The target was the regulatory chain of aspartate carbamoyltransferase.

Target sequence: MSELKVKAIKDGTVIDHIPAGKGLKVIDILHLNRSNGVLLLASNVESGKLGRKDIVKVEDRFLDEDEVNRIALIAPSATVNIVKDYRVVEKFKVRIPDEITGILRCANPNCVSNHEYTVPRFHVLSRNPLKVRCHYCERTMEGEEITNNL

Starting minibinder: DEEFEDFVEKFKELIEEYKGFIPEIKVIDDVEIDKEMLEEIMKKAGDRPLFMLINKKRLLIMISNKDDKDEDFNEFIRALIDAFLDDDDDD

This is the structural model for those sequences.
């Protein structure tokens, strides 16, 4: 074993427990590749909890719960650490918000959100089982309709 | 800029400590790093574990070598995570 020790980041955000293979999508949804700080991705690494996972770290960027909850459908197991001055100052799990924007496409091909410059919006009807309703055309979606349209 | 160089220096120190480990490493400078480029890198890696460090127009990529022993690579990746990522998952 080397003398190398665990080193907390000085300032930034660590998103852990991302399902393996989803790390780039997390970066895309949260626009992390546009940050001024260093962005790190560890992909398909060992995880005691998931078997395999991705981990994303962005320096000098502090995400809040509303921002990170945008990834809840693709990374429901994800945990977020906000680090300031080498200390974790906030730690939380992602959760499905009352309104989902941006990451889910409407299953109705005639919906305005599929044909115009409109951000998809969905209202959550229930979480167990997950059911949503499109803001624009009111199409309800559940099960594979949701997973196939991510 | 200095944060990227600091990471690269520490990364080189880690590699020198792990003699049974020969990963595929590439450093790219002065390139536009976009979603399509990152997706191509992930496709090249396939199921192999990978590490990327991105700062503006600079990119460091490490992909595990198929010939490396799993124990050596896993130990190196754990050391990397400990050094650069605040990981909640201890094993």
């Amino acid at each position: 074993m080397s003398e190398l020790k665990v080193k907390a980041i000085k300032d930034g955000t660590v998103i852990d427990h991302i399902p393996a293979g989803k790390g780039l999508k997390v970066i895309d949804i949260l626009h992390l590749n546009r940050s001024n700080g260093v962005l790190l991705l560890a992909s398909n690494v060992e995880s005691g909890k998931l078997g395999r996972k991705d981990i994303v770290k962005v320096e000098d960027r502090f995400l809040d719960e509303d921002e990170v909850n945008r990834i809840a459908l693709i990374a429901p197991s994800a945990t977020v650490n906000i680090v300031k001055d080498y200390r974790v100052v906030e730690k939380f799990k992602v959760r499905i918000p009352d309104e989902i924007t941006g990451i889910l496409r409407c299953a109705n091909p005639n919906c305005v959100s599929n044909h115009e410059y409109t951000v998809p919006r969905f209202h959550v009807l229930s979480r167990n089982p997950l059911k949503v309703r499109c803001h624009y055309c009111e199409r309800t979606m559940e099960g594979e309709e949701i997973t196939n349209n991510l | 800029d200095e944060e990227f160089e600091d990471f690269v220096e520490k990364f080189k120190e880690l590699i020198e400590e792990y003699k049974g480990f020969i990963p595929e490493i590439k450093v790219i400078d002065d390139v536009e790093i976009d979603k399509e480029m990152l997706e191509e890198i992930m496709k090249k890696a396939g199921d192999r574990p990978l590490f990327m460090l991105i700062n503006k127009k600079r990119l460091l990529i490490m992909i595990s070598n198929k010939d490396d022993k799993d124990e050596d690579f896993n130990e190196f990746i754990r050391a990397l995570i400990d050094a650069f990522l605040d990981d909640d998952d201890d094993d």

Every structure and outcome here was computed, not measured in an assay.

I54V in the binder was predicted to be on par with the starting design, which remained the reference. Like isoleucine, valine packed against target L39 and kept the backbone hydrogen bond joining it to the binder's second strand. Both side chains are beta-branched and suit a strand, which may explain the tolerance.

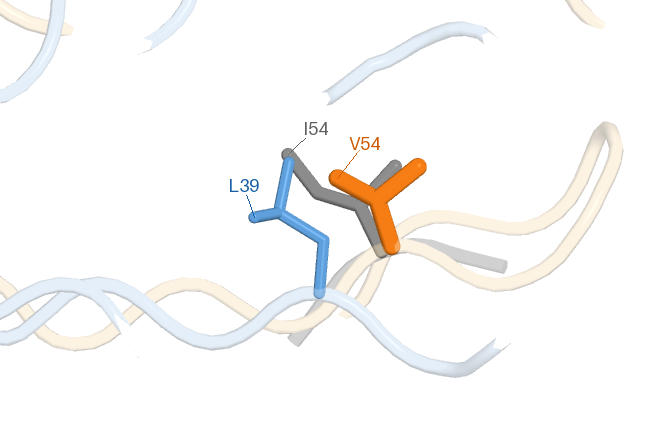
I54V beside target L39, with the old side chain in gray, the new one in orange and the target in blue. Only one of the repeated predictions is pictured each time, with dashes for its possible hydrogen bonds; the text follows the consensus of the predictions, so the two can differ.

For D34T/P49T/D88F, predicted binding was flat. Of these three binder loop positions, 34 had no stable contact in either form. T49 replaced proline's packing on target N44 with hydrogen bonds to that residue's backbone and to target R52. F88 traded a backbone hydrogen bond to target D16 and a salt bridge with target K91 for packing against target V14, N81, V83 and V88. Gains and losses may have cancelled, and the variant was not kept.

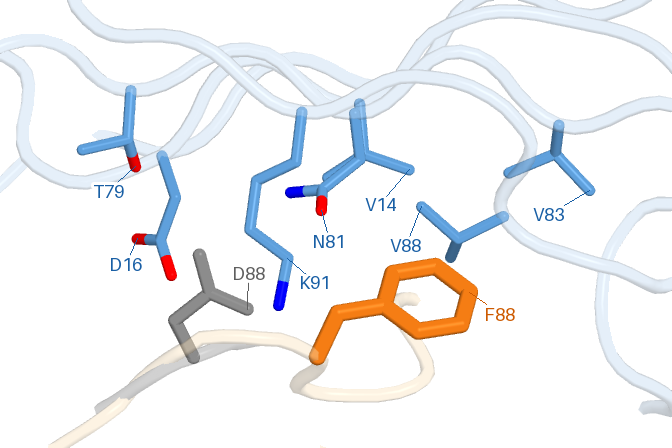
D88F among target V14, D16, T79, N81, V83, V88 and K91.

With K10Q/D82E/D87N, the modelled affinity stayed where it was, as did the reference. In the binder's first helix, Q10 gained packing against target L4, while E82 in the third helix found no steady partner. N87 removed a negative charge near target D16 but gave up a salt bridge with target K53 and packing on target I55, perhaps an even exchange.

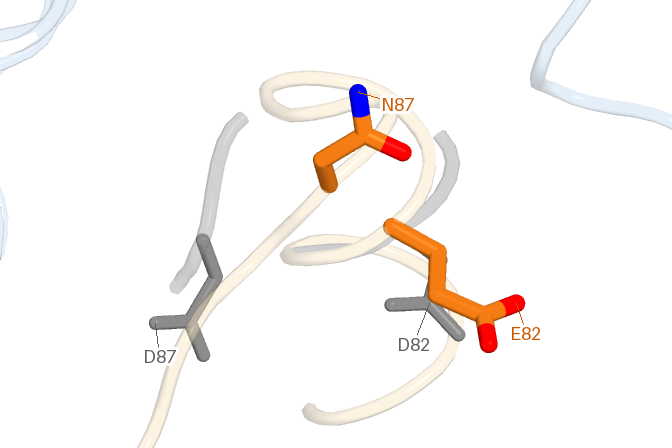
D87N and D82E, with the old binder laid onto the new pose and no target residue near enough to draw.

With D91N installed, the binder was predicted to be equivalent, and the substitution was set aside. The terminal aspartate had only grazed target S47 and G48. Asparagine packed against that serine, apparently too small a change to matter.

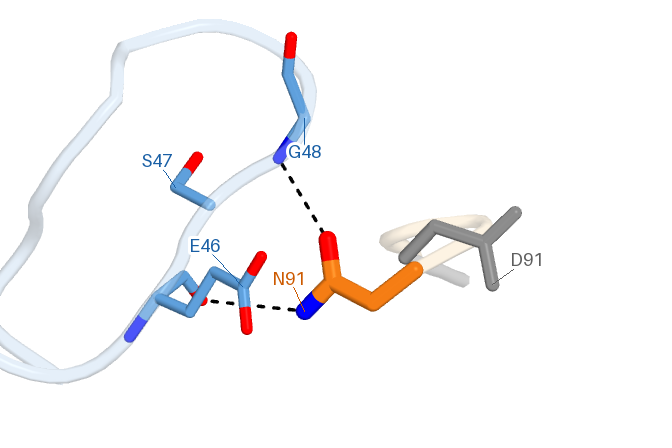
D91N near target E46, S47 and G48.

Under P49T/M52L/D87E, recognition of the target was predicted to improve, and this variant became the reference. Binder T49 hydrogen-bonded to the backbone of target N44, where proline had only packed. Binder L52 preserved methionine's strand pairing and packing with target L41. In the tail, the longer E87 kept the salt bridge with target K53 and added packing against it, while staying on target I55 and near target D16. Binder D86 also gained a salt bridge with target K57. Because the substitutions came together, none could be credited alone.

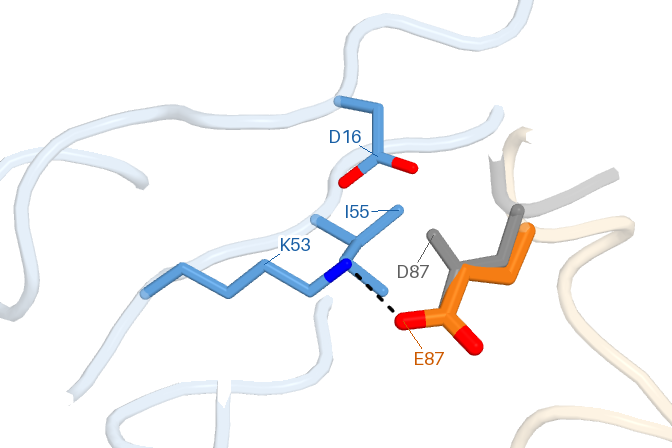
D87E beside target D16, K53 and I55.

E39I brought no predicted change from the new reference and was dropped. The glutamate, in the binder's second helix, had merely brushed target L24, and isoleucine made no lasting contact. A hydrophobic side chain generally adds little unless it reaches a surface to bury.

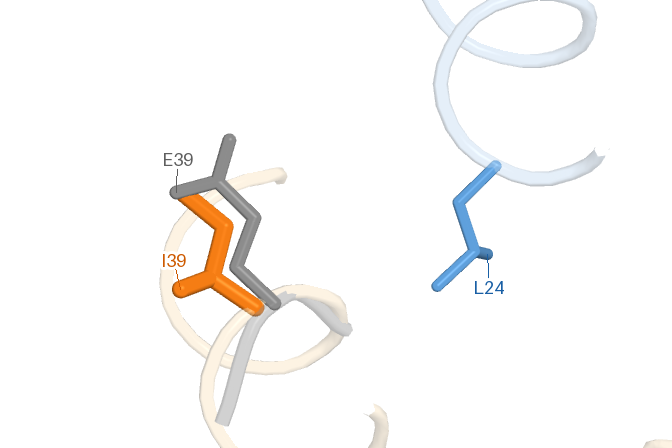
E39I near target L24.

T49V was predicted to bind about as well as the reference, so threonine stayed. Valine has a similar shape but no hydroxyl. It lost the hydrogen bond to the backbone of target N44 and only skimmed target S43, N44, V45 and R52. That bond therefore seemed dispensable, although any benefit of removing the original proline remained unresolved.

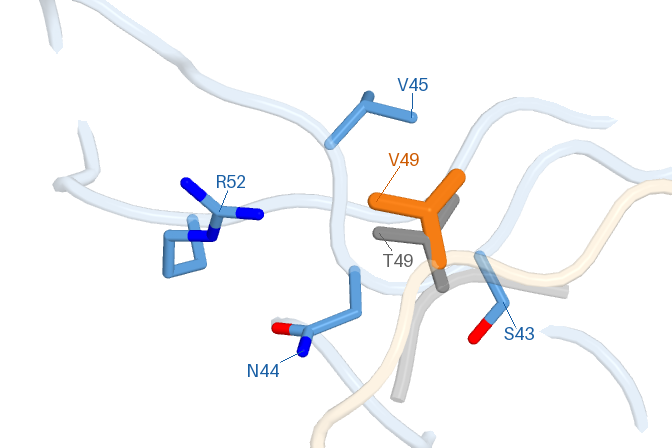
T49V near target S43, N44, V45 and R52.

The call for D91N on this reference was flat predicted binding. Here the aspartate had been well connected, with a salt bridge to target K53 and hydrogen bonds to target S47 and the backbones of target G48 and K49. Asparagine made only glancing contact with that target loop. D91 was retained, but its many contacts apparently counted for little, as can happen at a mobile chain end.

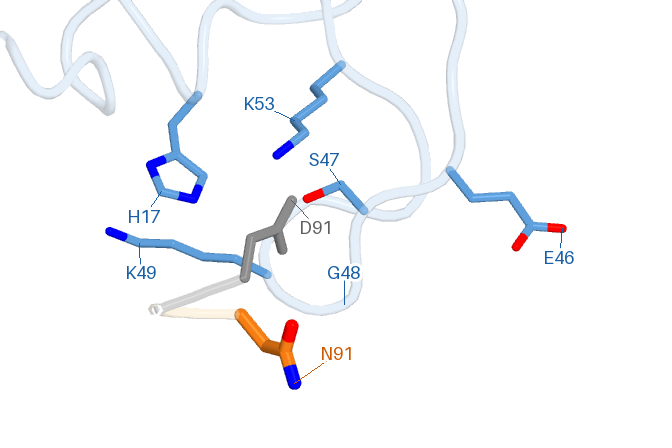
D91N among target H17, E46, S47, G48, K49 and K53.

With R78F, the computed affinity fell, and the substitution was rejected. Arginine, in the binder's third helix, had scarcely reached target E46. Phenylalanine packed against target V45, K53 and I55, but the pose shifted. Although some new contacts formed, binder I81 lost target V45, binder F51 lost target A42, and binder F84 lost its backbone hydrogen bond to target K57. The ring may have wedged into an occupied region and displaced a better fit.

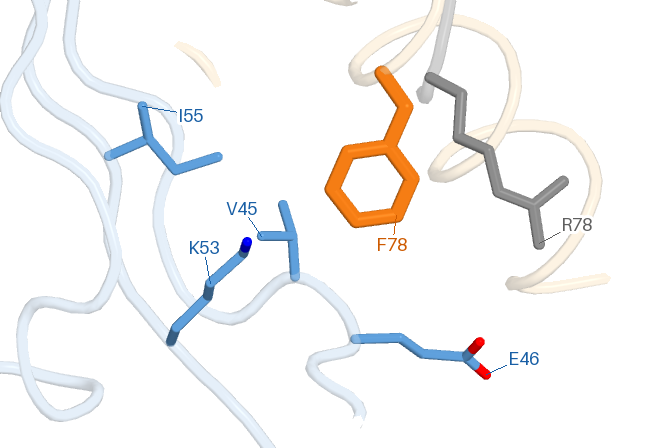
R78F with target V45, E46, K53 and I55, the old binder laid onto the new pose.

Carrying E39D, the binder was expected to be equivalent, and glutamate stayed. The shorter aspartate lost the faint contact with target L24 and found no steady replacement. Together with E39I, this suggested that the position contributed little to the interface.

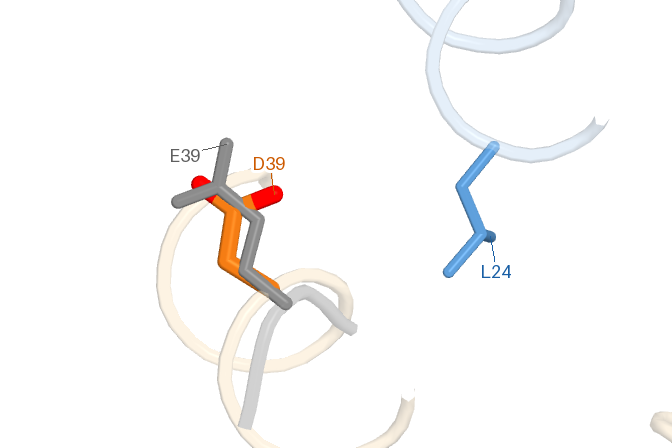
E39D near target L24.

When D47L/I81A/D86T was made, predicted recognition deteriorated, so the reference stood. Binder L47 kept its loop's hydrogen bond to target N44, which came from the backbone. In the third helix, A81 still touched target V45, though alanine offers much less hydrophobic surface. In the tail, T86 lost aspartate's salt bridge with target K57, its hydrogen bond to the backbone of target I9 and its packing on target A8. Thinner packing and lost polar contacts were both plausible causes, but no substitution was tested alone.

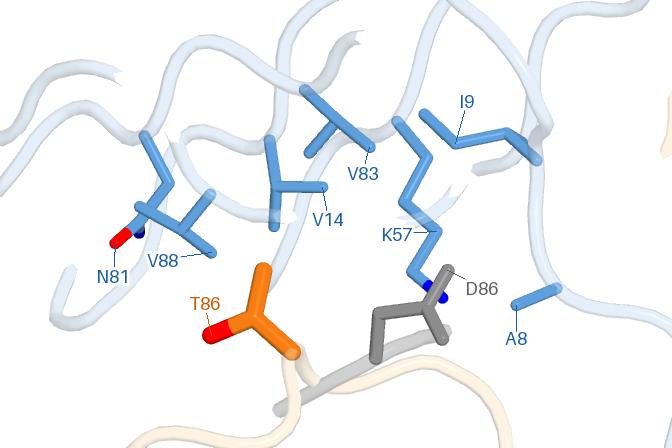
D86T with target A8, I9, V14, K57, N81, V83 and V88.

D88F alone was a predicted improvement and became the reference. The aspartate had made a salt bridge with target K91 and a hydrogen bond to target T79, but sat near the like charge of target D16. Phenylalanine instead lay against target I9, V14, N81, V83 and V88. Covering this largely hydrophobic patch, and perhaps easing repulsion, probably outweighed the lost polar contacts. The same substitution had given no gain within D34T/P49T/D88F, where the ring did not pack on target I9, so its value appeared to depend on the surrounding sequence.

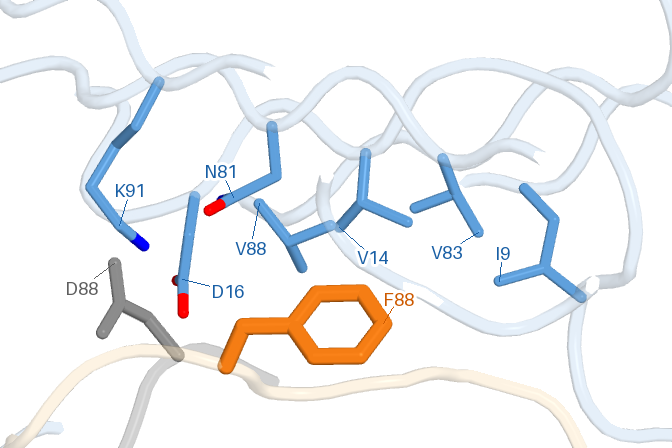
D88F among target I9, V14, D16, N81, V83, V88 and K91.

D91N in the F88 background was predicted to match the reference and was not adopted. Asparagine replaced the salt bridge to target K53 with a hydrogen bond and held target S47, G48 and K49 through its backbone. Again, a charged side chain seemed unnecessary here.

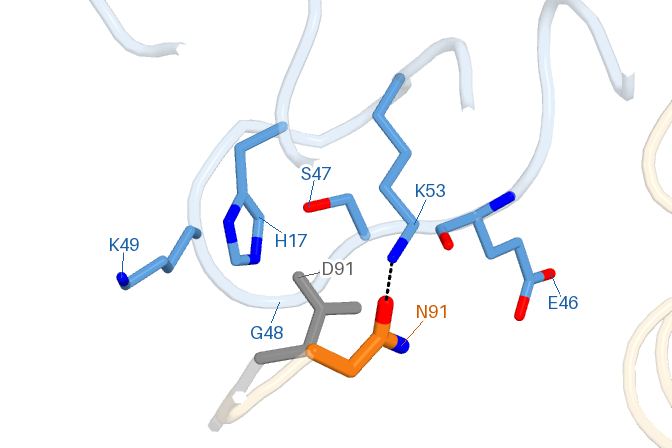
D91N beside target H17, E46, S47, G48, K49 and K53.

For R48K/D67E/D91N, computed binding was level, leaving the reference in place. The first two substitutions conserved charge in binder loops: position 48 still only brushed target S43 and N44, and position 67 had no stable contact. Binder N91 again hydrogen-bonded to target S47, G48, K49 and K53, much as it had alone.

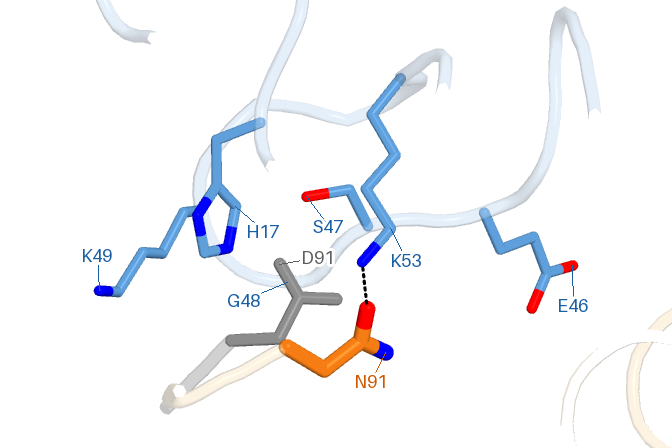
D91N, within R48K/D67E/D91N, near target H17, E46, S47, G48, K49 and K53.

With A83L/F88Y/D91N, predicted affinity dropped, and the variant was discarded. The pose moved, and L83 in the binder's third helix lost the backbone hydrogen bond that alanine had made with target V6. Binder Y88 kept target V14, N81 and V88 but lost target I9 and V83, while binder N91 had no steady partner. Binder E3 and F7 also let go of target K7. Since D91N alone had been neutral, leucine's bulk or tyrosine's hydroxyl was the likelier cause, though their effects could not be separated.

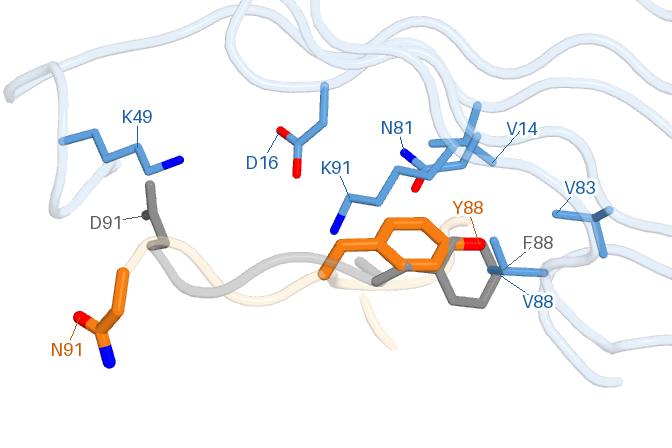
F88Y and D91N with target V14, D16, K49, N81, V83, V88 and K91.

The best design overall carried P49T/M52L/D87E/D88F. It was predicted to bind better than the start, with a confidently modelled interface.

Final sequence: DEEFEDFVEKFKELIEEYKGFIPEIKVIDDVEIDKEMLEEIMKKAGDRTLFLLINKKRLLIMISNKDDKDEDFNEFIRALIDAFLDEFDDD

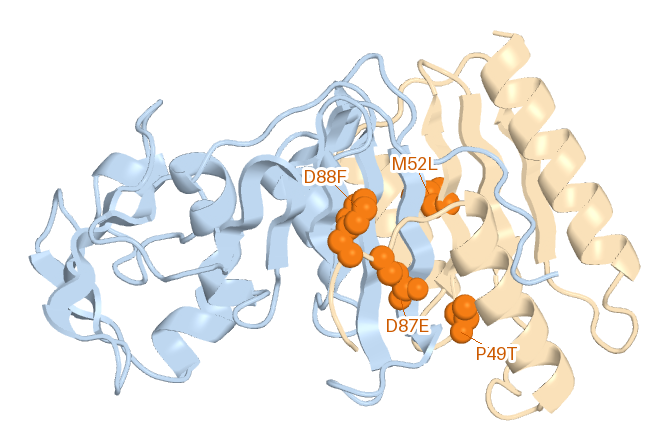
The final complex, with the target in pale blue, the binder in pale orange and side chains that differ from the start as orange spheres.

Taken together, the predictions favored a binder whose strand paired with the target's, with hydrophobic residues at binder positions 50, 52 and 54 opposite target S43, L41 and L39, and binder F51 and L53 covering target L40. Beside that strand, the aliphatic I77 and I81 of the binder's third helix rested on target V45. In the tail, the preferred design placed acidic residues at 86 and 87 against target K57 and K53, and phenylalanine at 88 on the patch formed by target I9, V14, V83 and V88. D88F was the only substitution to improve predicted binding on its own, whereas binder positions 39 and 91 tolerated the replacements tried singly, and 49 and 54 accepted valine.

The predictions disfavored phenylalanine at binder position 78. With less certainty, because these changes came in groups, they also argued against leucine at 47, shrinking I81, neutralizing D86, enlarging A83 or adding a hydroxyl to F88.